# Fitting an antibody to a DUF3850 domain-containing protein

The starting design was an antibody Fv that sat against the strands and loops of its target, a DUF3850 domain-containing protein, with CDR-H3 at the heart of the interface. Every structure and binding outcome described here came from computation rather than experiment.

Target sequence: MKTHKIKLLLNFCDDVLSGDKRFEIRENDRGYQKGDRVVFQPYEPSDPFVKHPITDKVYEITYVLNGWGLKNGYVVFGIKEVKNDL

Starting design: VH: EVQLVQSGAEVKKPGASVKVSCKASGYFFFDFHRHWVRQAPGQGLEWIGGIYGGKGKPFYRRKFQGRVTMTADTSTSTVYMELSSLRSEDTAVYYCARETLDGDEFKYWGQGTLVTVSS VL: DVQVTQSPSSLSASVGDRVTITCRSSESIENEEDFSDLSWYLHKPGKAPQLLIYEVSVEGSGVPDRFSGSGSGTDFTLTISSLQPEDFATYYCQQIKKKQWTFGQGTKVEIK

The predicted pose of the binder on its target:
């Protein structure tokens, strides 16, 4: 099990935090696997110090999909919030 | 497959300027982040600066501030680097490179552009 | 500014050898979450650099498992467990901190 700290565009942070956005599309240079953990770093190119409450949350990768019309080297992975201590 | 294709080799005299292009091909879901790195003969890799998409402001290594300008044309997925007041020590292979939304490392690289500054 | 120094500057080795390259930063590169933004690249003449290792020890996609990274604080190591013919190249470490990308001066690995 790995924990990935990855950028998340600020405009998606509310939707991921709320649970409305439960997936990510990423270039798979990290080797994302089901069961891995994700911690998001809020990201805005014009503001290197942007903050968002999502930094306090841990997510688990629930499913990883490639192919199906995705560009080679990309994956879609599902996420859920880890709400209990681990 | 992601490819970064750069413009061809340039020969310049001291005091001139050079503008190198870097066009991305293939699909980029979030193609906003490109950087320029050079290697002078017998030297290591040297980061020059970067630009975040057509919205982002370019940012430069302090050494190049005032001599370098980076711009982007999002309609063609092309970024440009212009280096002015050229000196012989600016002779190098100039690479464009791309980070991903996942991290700040340079996963994709262009083929390089040789810029020669000779009197 | 952070300085990044590699050692050795060059080495000679044979196919099958274990090769170790070190990278030293002038100051600690740990971030707030104890992640270190230190990467390793391979560069051959006439070709673009290739990302090998990021975040000290994580192998990039498609990188052979003979490449491994380790270290913390200011001292980092790239290890090639059994050198292959395609591994003769120059290796660079790179630190990323505060929107600055700093390369080490490089380590050339030559055939003995």
């Amino acid at each position: 099990m790995k924990t990935h700290k990855i950028k998340l565009l600020l405009n998606f942070c509310d939707d991921v935090l709320s649970g409305d956005k439960r997936f990510e599309i990423r270039e798979n240079d990290r080797g994302y696997q089901k069961g891995d953990r994700v911690v998001f770093q809020p990201y805005e190119p014009s503001d290197p110090f942007v903050k968002h409450p999502i930094t306090d949350k841990v997510y688990e990768i629930t499913y990883v999909l490639n192919g199906w019309g995705l560009k080679n080297g990309y994956v879609v992975f599902g996420i859920k919030e880890v709400k209990n201590d681990l | 497959e992601v490819q970064l294709v750069q413009s061809g080799a340039e020969v310049k005299k001291p005091g001139a300027s050079v503008k190198v292009s870097c066009k991305a091909s293939g699909y980029f879901f979030f193609d906003f982040h490109r950087h320029w790195v050079r290697q002078a003969p017998g030297q290591g890799l040297e980061w020059i600066g970067g630009i975040y998409g057509g919205k982002g402001k370019p940012f430069y290594r302090r050494k190049f501030q005032g001599r370098v300008t980076m711009t982007a044309d999002t309609s063609t997925s092309t970024v440009y680097m212009e280096l002015s007041s050229l000196r012989s020590e600016d002779t190098a292979v100039y690479y464009c490179a791309r980070e991903t939304l996942d991290g700040d490392e340079f996963k994709y690289w262009g083929q390089g552009t040789l810029v020669t500054v000779s009197s | 500014d952070v300085q990044v120094t590699q050692s050795p500057s060059s080495l000679s080795a044979s196919v099958g050898d274990r090769v170790t390259i070190t990278c030293r930063s002038s100051e600690s590169i740990e971030n707030e979450e104890d992640f270190s933004d230190l990467s390793w690249y391979l560069h051959k003449p006439g070709k673009a650099p290739q990302l090998l290792i990021y975040e000290v020890s994580v192998e990039g996609s498609g990188v052979p498992d003979r490449f491994s990274g380790s270290g913390s604080g200011t001292d980092f190591t790239l290890t090639i467990s059994s050198l292959q013919p395609e591994d003769f190249a120059t290796y660079y470490c790179q630190q990323i901190k505060k929107k600055q990308w700093t390369f080490g001066q490089g380590t050339k690995v030559e055939i003995k």

Binder residues carry a VH or VL prefix, and all others belong to the target. Numbering runs sequentially along each chain.

In CDR-H3, VH Glu99 and VH Asp104 formed salt bridges with the target's Lys7, VH Asp102 with Arg26, and VH Arg98 with Glu27. Around that loop, VH His33 lay against Tyr43, VH Tyr52 met Pro45, and VL Glu33 paired with Lys5.

## CDR-H3 and the loops beside it

The first step put tyrosine in place of VH Asp102, and the predicted result was a loss of binding. The aspartate had nestled among Arg26, Arg30 and Tyr32, held by its salt bridge and by hydrogen bonds. A bulky, neutral ring may suit that polar site poorly, though the variant could not be placed reliably. The starting design remained the current lead.

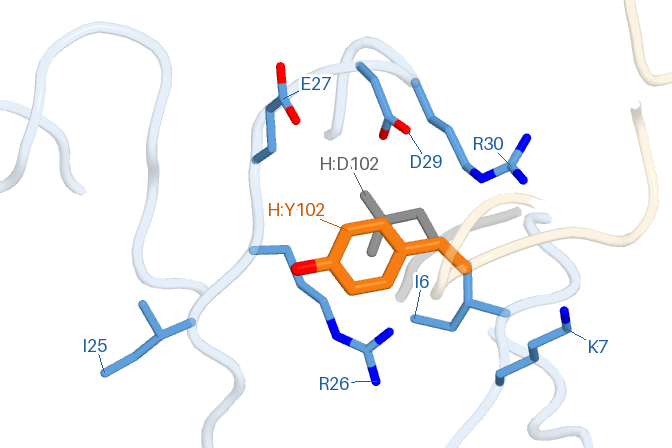
Tyrosine (orange) in place of VH Asp102 (gray), with target residues including Arg26, Asp29 and Arg30 in blue. The close-ups each come from a single predicted structure, whose polar contacts are dashed; only those that persist from model to model count as bonds in the text.

With isoleucine in place of VH His33 and arginine in place of VH Thr100, the modelled grip was looser than before. The histidine had hydrogen-bonded to Tyr43, and the threonine had made a backbone hydrogen bond with Lys7. The new pose was uncertain, and neither mutation could be blamed alone. Both were dropped.

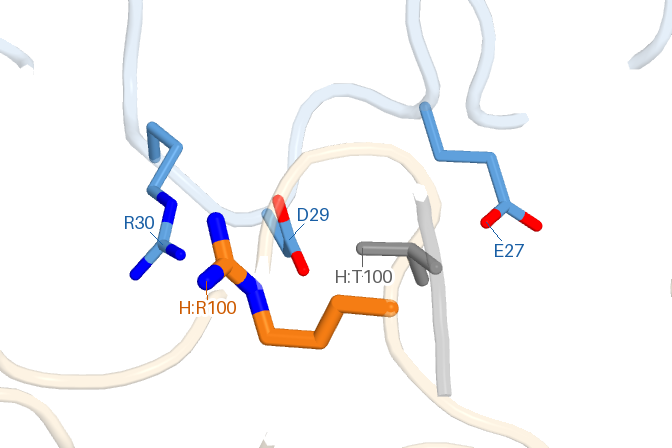
Arginine in place of VH Thr100, overlaid on the earlier pose near the target's Glu27, Asp29 and Arg30.

For leucine in place of VH Tyr27 and isoleucine in place of VL Glu33, computed binding strength held about steady. The leucine gave up the tyrosine's contact with Lys71, while the isoleucine traded the Lys5 salt bridge for nonpolar contact with Val39. Gains and losses may have cancelled, and the lead stood.

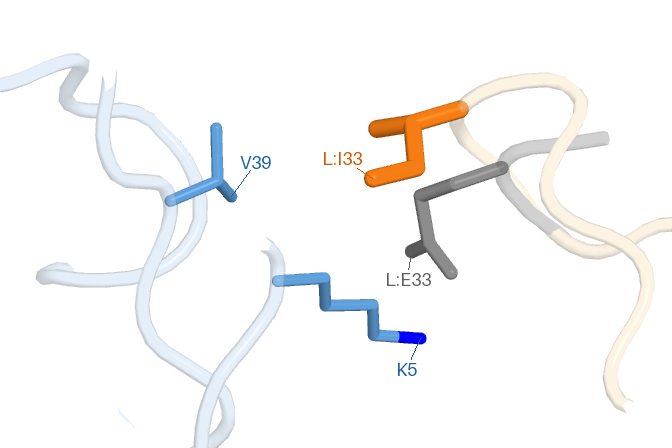
Isoleucine in place of VL Glu33, beside the target's Lys5 and Val39.

Next came glutamate in place of VH Asp102. It made little difference to predicted binding. The longer acid lost the Arg26 salt bridge and the Tyr32 hydrogen bond, but still lay against Arg26 and Arg30 and now reached Ile6. Keeping the negative charge may explain why it fared better than tyrosine. The lead retained aspartate.

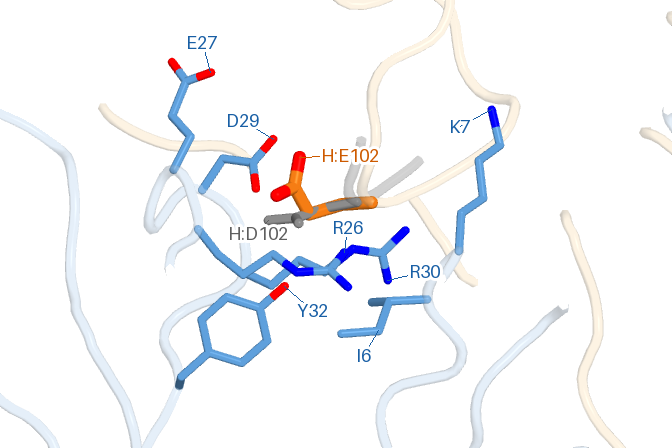
Glutamate in place of VH Asp102, among target residues including Ile6, Arg26, Arg30 and Tyr32.

When the binder took on glycine in place of VH Phe30 and valine in place of VH Thr100, the result was weaker predicted binding. Glycine removed a ring that had rested on Phe12, and valine replaced the threonine's hydroxyl with a methyl group. Without a trustworthy pose, the cause stayed open. Neither was kept.

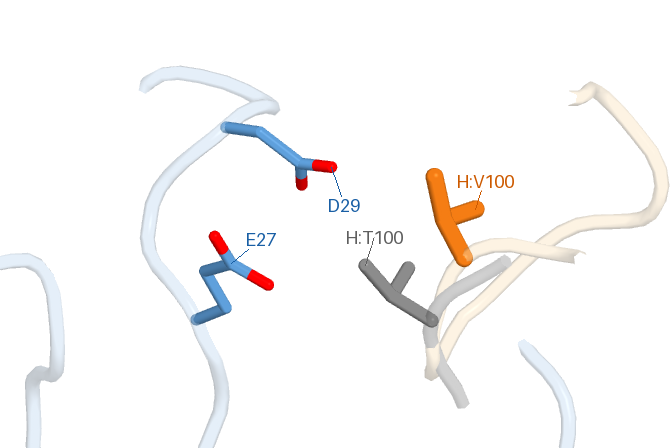
Valine in place of VH Thr100, near the target's Glu27 and Asp29.

## The VL loops and their VH neighbours

With tyrosine in place of VL Glu33 and proline in place of VL Asp34, the modelled grip was tighter than before. Where the glutamate had paired with Lys5, the tyrosine spread across Lys5, Val39, Gln41 and Thr55, and VL Asp37 took over the salt bridge. Like the aspartate before it, the proline made no lasting contact. Broader packing, a stiffer loop or both could have helped. The pair entered the current lead.

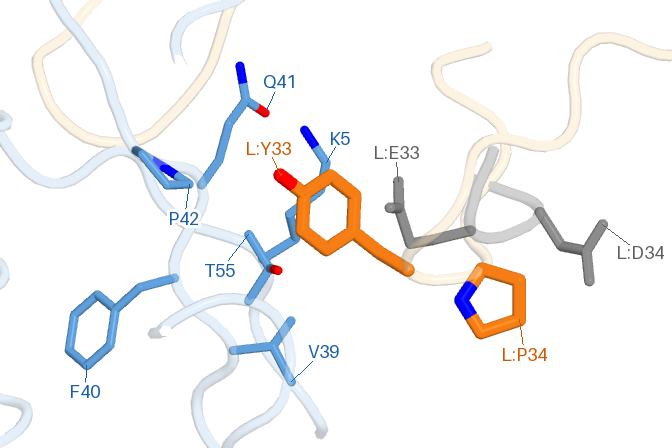
Tyrosine in place of VL Glu33 and proline in place of VL Asp34, with target residues including Lys5, Val39, Gln41 and Thr55.

For isoleucine in place of VH Leu101 and arginine in place of VL Tyr33, computed binding strength fell. The leucine had leaned on Arg26, whereas isoleucine only grazed Lys7. The arginine exchanged the tyrosine's broad packing for hydrogen bonds to the backbone of Thr55, Asp56 and Lys57. Lost packing at either site could have been responsible, and the pair was discarded.

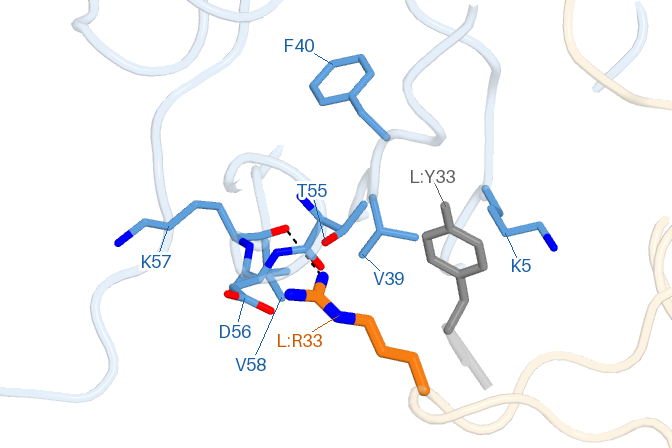
Arginine in place of VL Tyr33, near target residues including Thr55, Asp56 and Lys57.

The next step tried tyrosine in place of VH Phe32 and threonine in place of VL Lys99. Together they left predicted binding about the same. The VH ring lost a faint contact with Tyr43, and the threonine rested on Phe49 as the lysine had. The lead was unchanged.

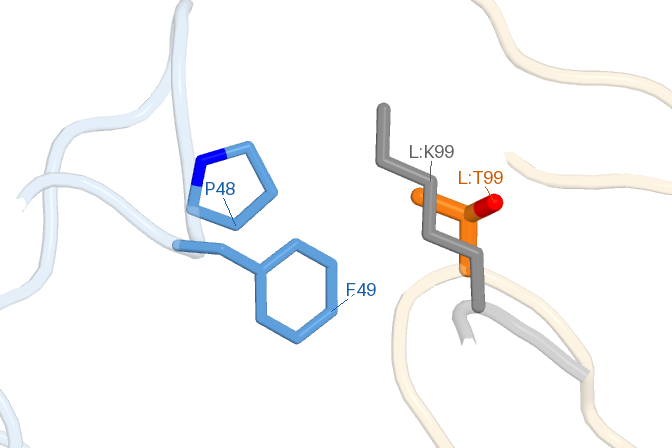
Threonine in place of VL Lys99, beside the target's Pro48 and Phe49.

## CDR-H3 between Lys7 and Arg26

Giving the binder serine in place of VH Thr100 resulted in a predicted loss of binding. The backbone hydrogen bond with Lys7 survived, so the contacts did not explain the drop. Threonine's branched side chain may help shape the loop, and it stayed.

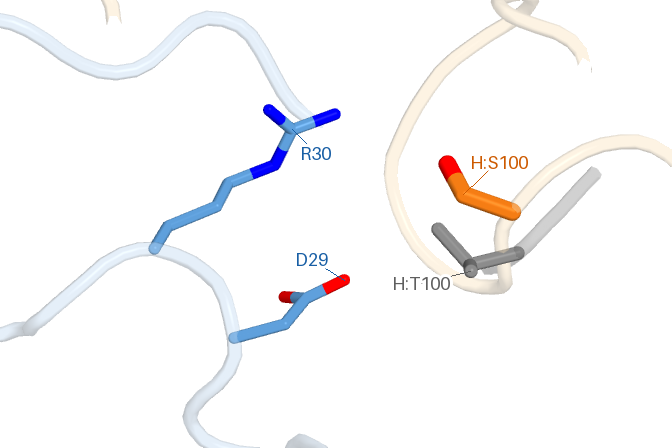
Serine in place of VH Thr100, near the target's Asp29 and Arg30.

With aspartate in place of VH Leu101, the modelled grip tightened. The leucine's packing against Arg26 gave way to glancing contacts with Lys7, Arg26 and Glu27. Elsewhere, VH Phe32 settled against Lys7 and VH His33 gained a hydrogen bond to the Pro45 backbone, although VH Asp104 lost its Lys7 salt bridge. The benefit may have come from those adjustments, or from placing an acid near basic side chains. This variant became the current lead.

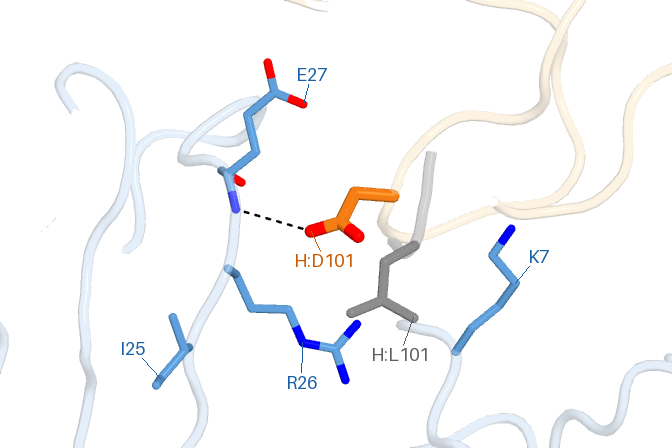
Aspartate in place of VH Leu101, with the target's Lys7, Ile25, Arg26 and Glu27.

## Around the target's Tyr43 and Pro48

For valine in place of VH Phe30 and tryptophan in place of VL Asn31, computed binding strength shrank. In the lead, the phenylalanine lay against Leu9 and Tyr43, but the smaller valine found no stable partner. The tryptophan merely brushed Lys5, as the asparagine had, and VL Glu32 lost a salt bridge with Lys51. Either mutation could have done the damage, and both were set aside.

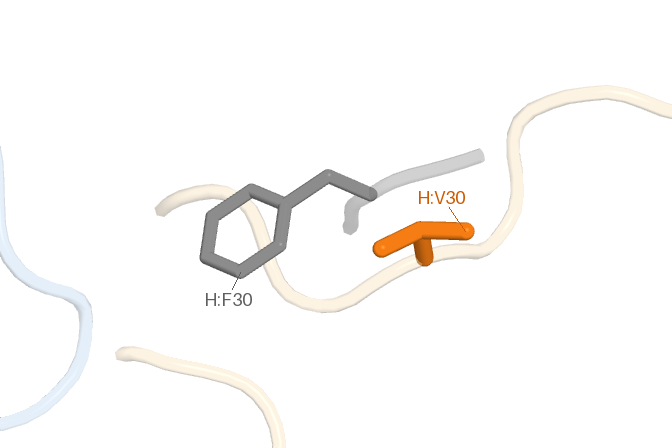
Valine in place of VH Phe30, with the old binder overlaid on the new pose and no target residue close enough to draw.

Then came tyrosine in place of VL Ile96. It left expected binding essentially unchanged. Neither side chain engaged the target consistently, which probably explains the indifference, and isoleucine stayed.

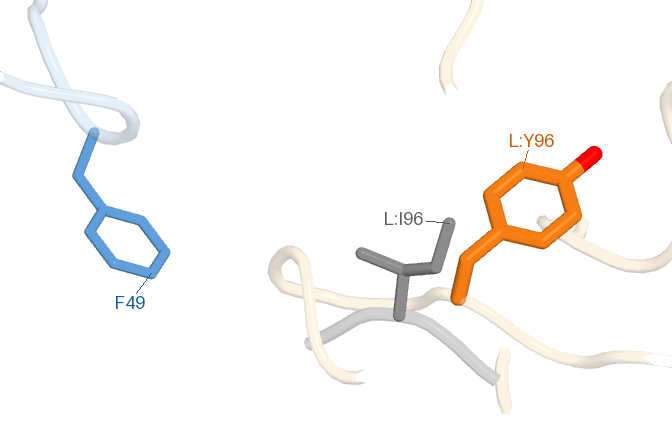
Tyrosine in place of VL Ile96, with the target's Phe49.

When the binder took on tyrosine in place of VH Phe59, the result was no real change in predicted binding. Both rings sat against Pro48, and the added hydroxyl apparently contributed little. The lead kept phenylalanine.

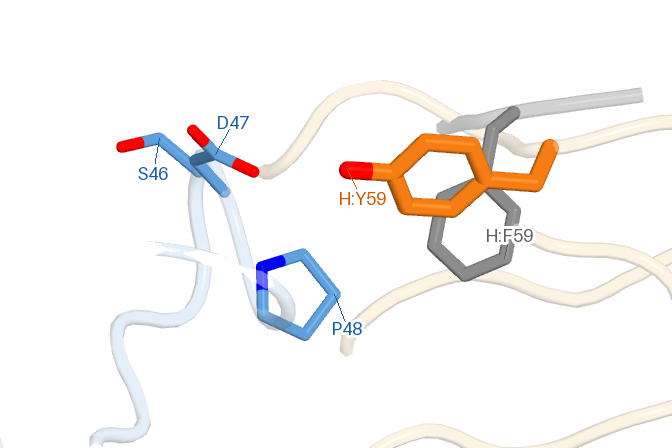
Tyrosine in place of VH Phe59, beside the target's Ser46, Asp47 and Pro48.

With tyrosine in place of VH Phe32 and phenylalanine in place of VH Asp104, the modelled grip was far tighter than before. The aspartate had hydrogen-bonded to Gln41, whereas the new phenylalanine pressed against Lys7, Tyr43 and Pro48. The ring at VH position 32 left Lys7 and Tyr43 and only skimmed Glu27 and Tyr74. The binder also shifted on the target, forming salt bridges from VH Arg98 to Glu27 and from VH Asp101 to Arg26.

An aromatic ring plausibly suits a surface made of tyrosine, proline and the hydrocarbon stem of a lysine. Tyrosine at VH position 32 had earlier been part of a neutral pair, but neither mutation was tested alone, so the credit belonged to the combination. Both joined the current lead.

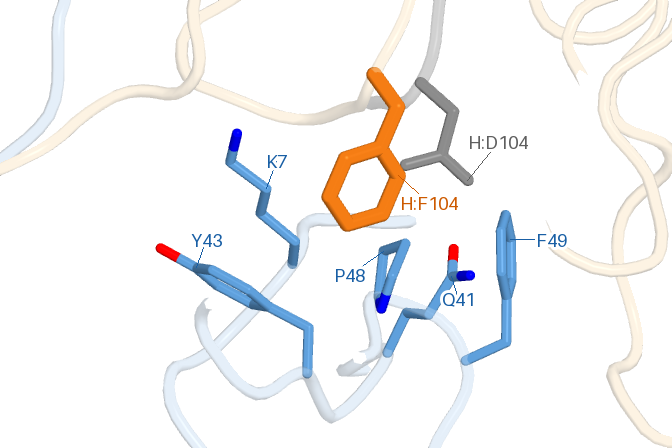
Phenylalanine in place of VH Asp104, among target residues including Lys7, Gln41, Tyr43 and Pro48.

For tyrosine in place of VH Lys55 and arginine in place of VL Glu59, computed binding strength stayed about level. The tyrosine made fuller contact with Pro45 than the lysine had, while VL position 59 had no steady partner before or after. Neither mutation was carried forward.

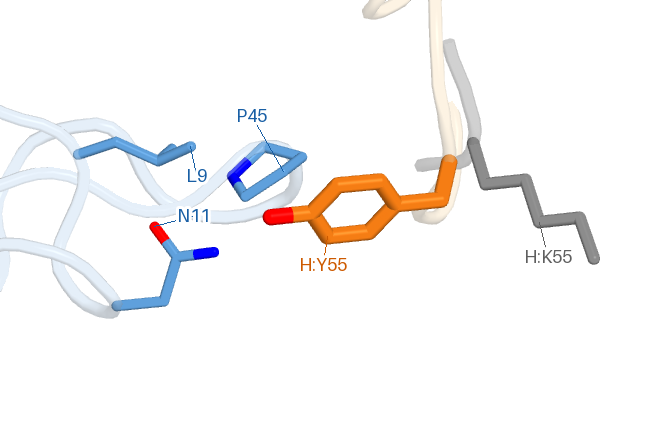
Tyrosine in place of VH Lys55, near the target's Leu9, Asn11 and Pro45.

## The whole interface

The best design had a confidently modelled interface and was predicted to bind far better than the start. It carried tyrosine in place of VL Glu33, proline in place of VL Asp34, tyrosine in place of VH Phe32, aspartate in place of VH Leu101 and phenylalanine in place of VH Asp104.

Final design: VH: EVQLVQSGAEVKKPGASVKVSCKASGYFFFDYHRHWVRQAPGQGLEWIGGIYGGKGKPFYRRKFQGRVTMTADTSTSTVYMELSSLRSEDTAVYYCARETDDGFEFKYWGQGTLVTVSS VL: DVQVTQSPSSLSASVGDRVTITCRSSESIENEYPFSDLSWYLHKPGKAPQLLIYEVSVEGSGVPDRFSGSGSGTDFTLTISSLQPEDFATYYCQQIKKKQWTFGQGTKVEIK

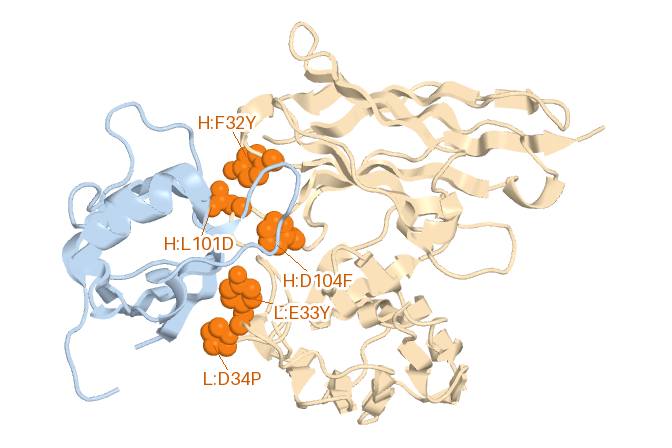
The final complex, with the target in pale blue, the binder in pale orange and the mutated side chains as orange spheres.

The predictions favored a CDR-H3 that matched the target's charges: acids at VH positions 99, 101 and 102 facing Lys7, Arg26 and Arg30, and VH Arg98 facing Glu27. VH Thr100 and VH Gly103 added backbone hydrogen bonds with Lys7.

Around that charged core, they favored rings: VH Phe104 against Lys7, Tyr43 and Pro48, VH His33 and VH Tyr52 against Pro45, and VL Tyr33 against Thr55. VH Phe104 is best kept with VH Tyr32, and VL Tyr33 with VL Pro34, since each gain came as a pair.

The predictions argued against tyrosine at VH position 102 and against replacing VH Thr100, even with serine. Shrinking VH Phe30 or putting arginine at VL position 33 also looked unfavorable, though only in combination with other mutations. Adding tyrosines at the margins, in CDR-H2 or CDR-L3, brought no clear predicted benefit.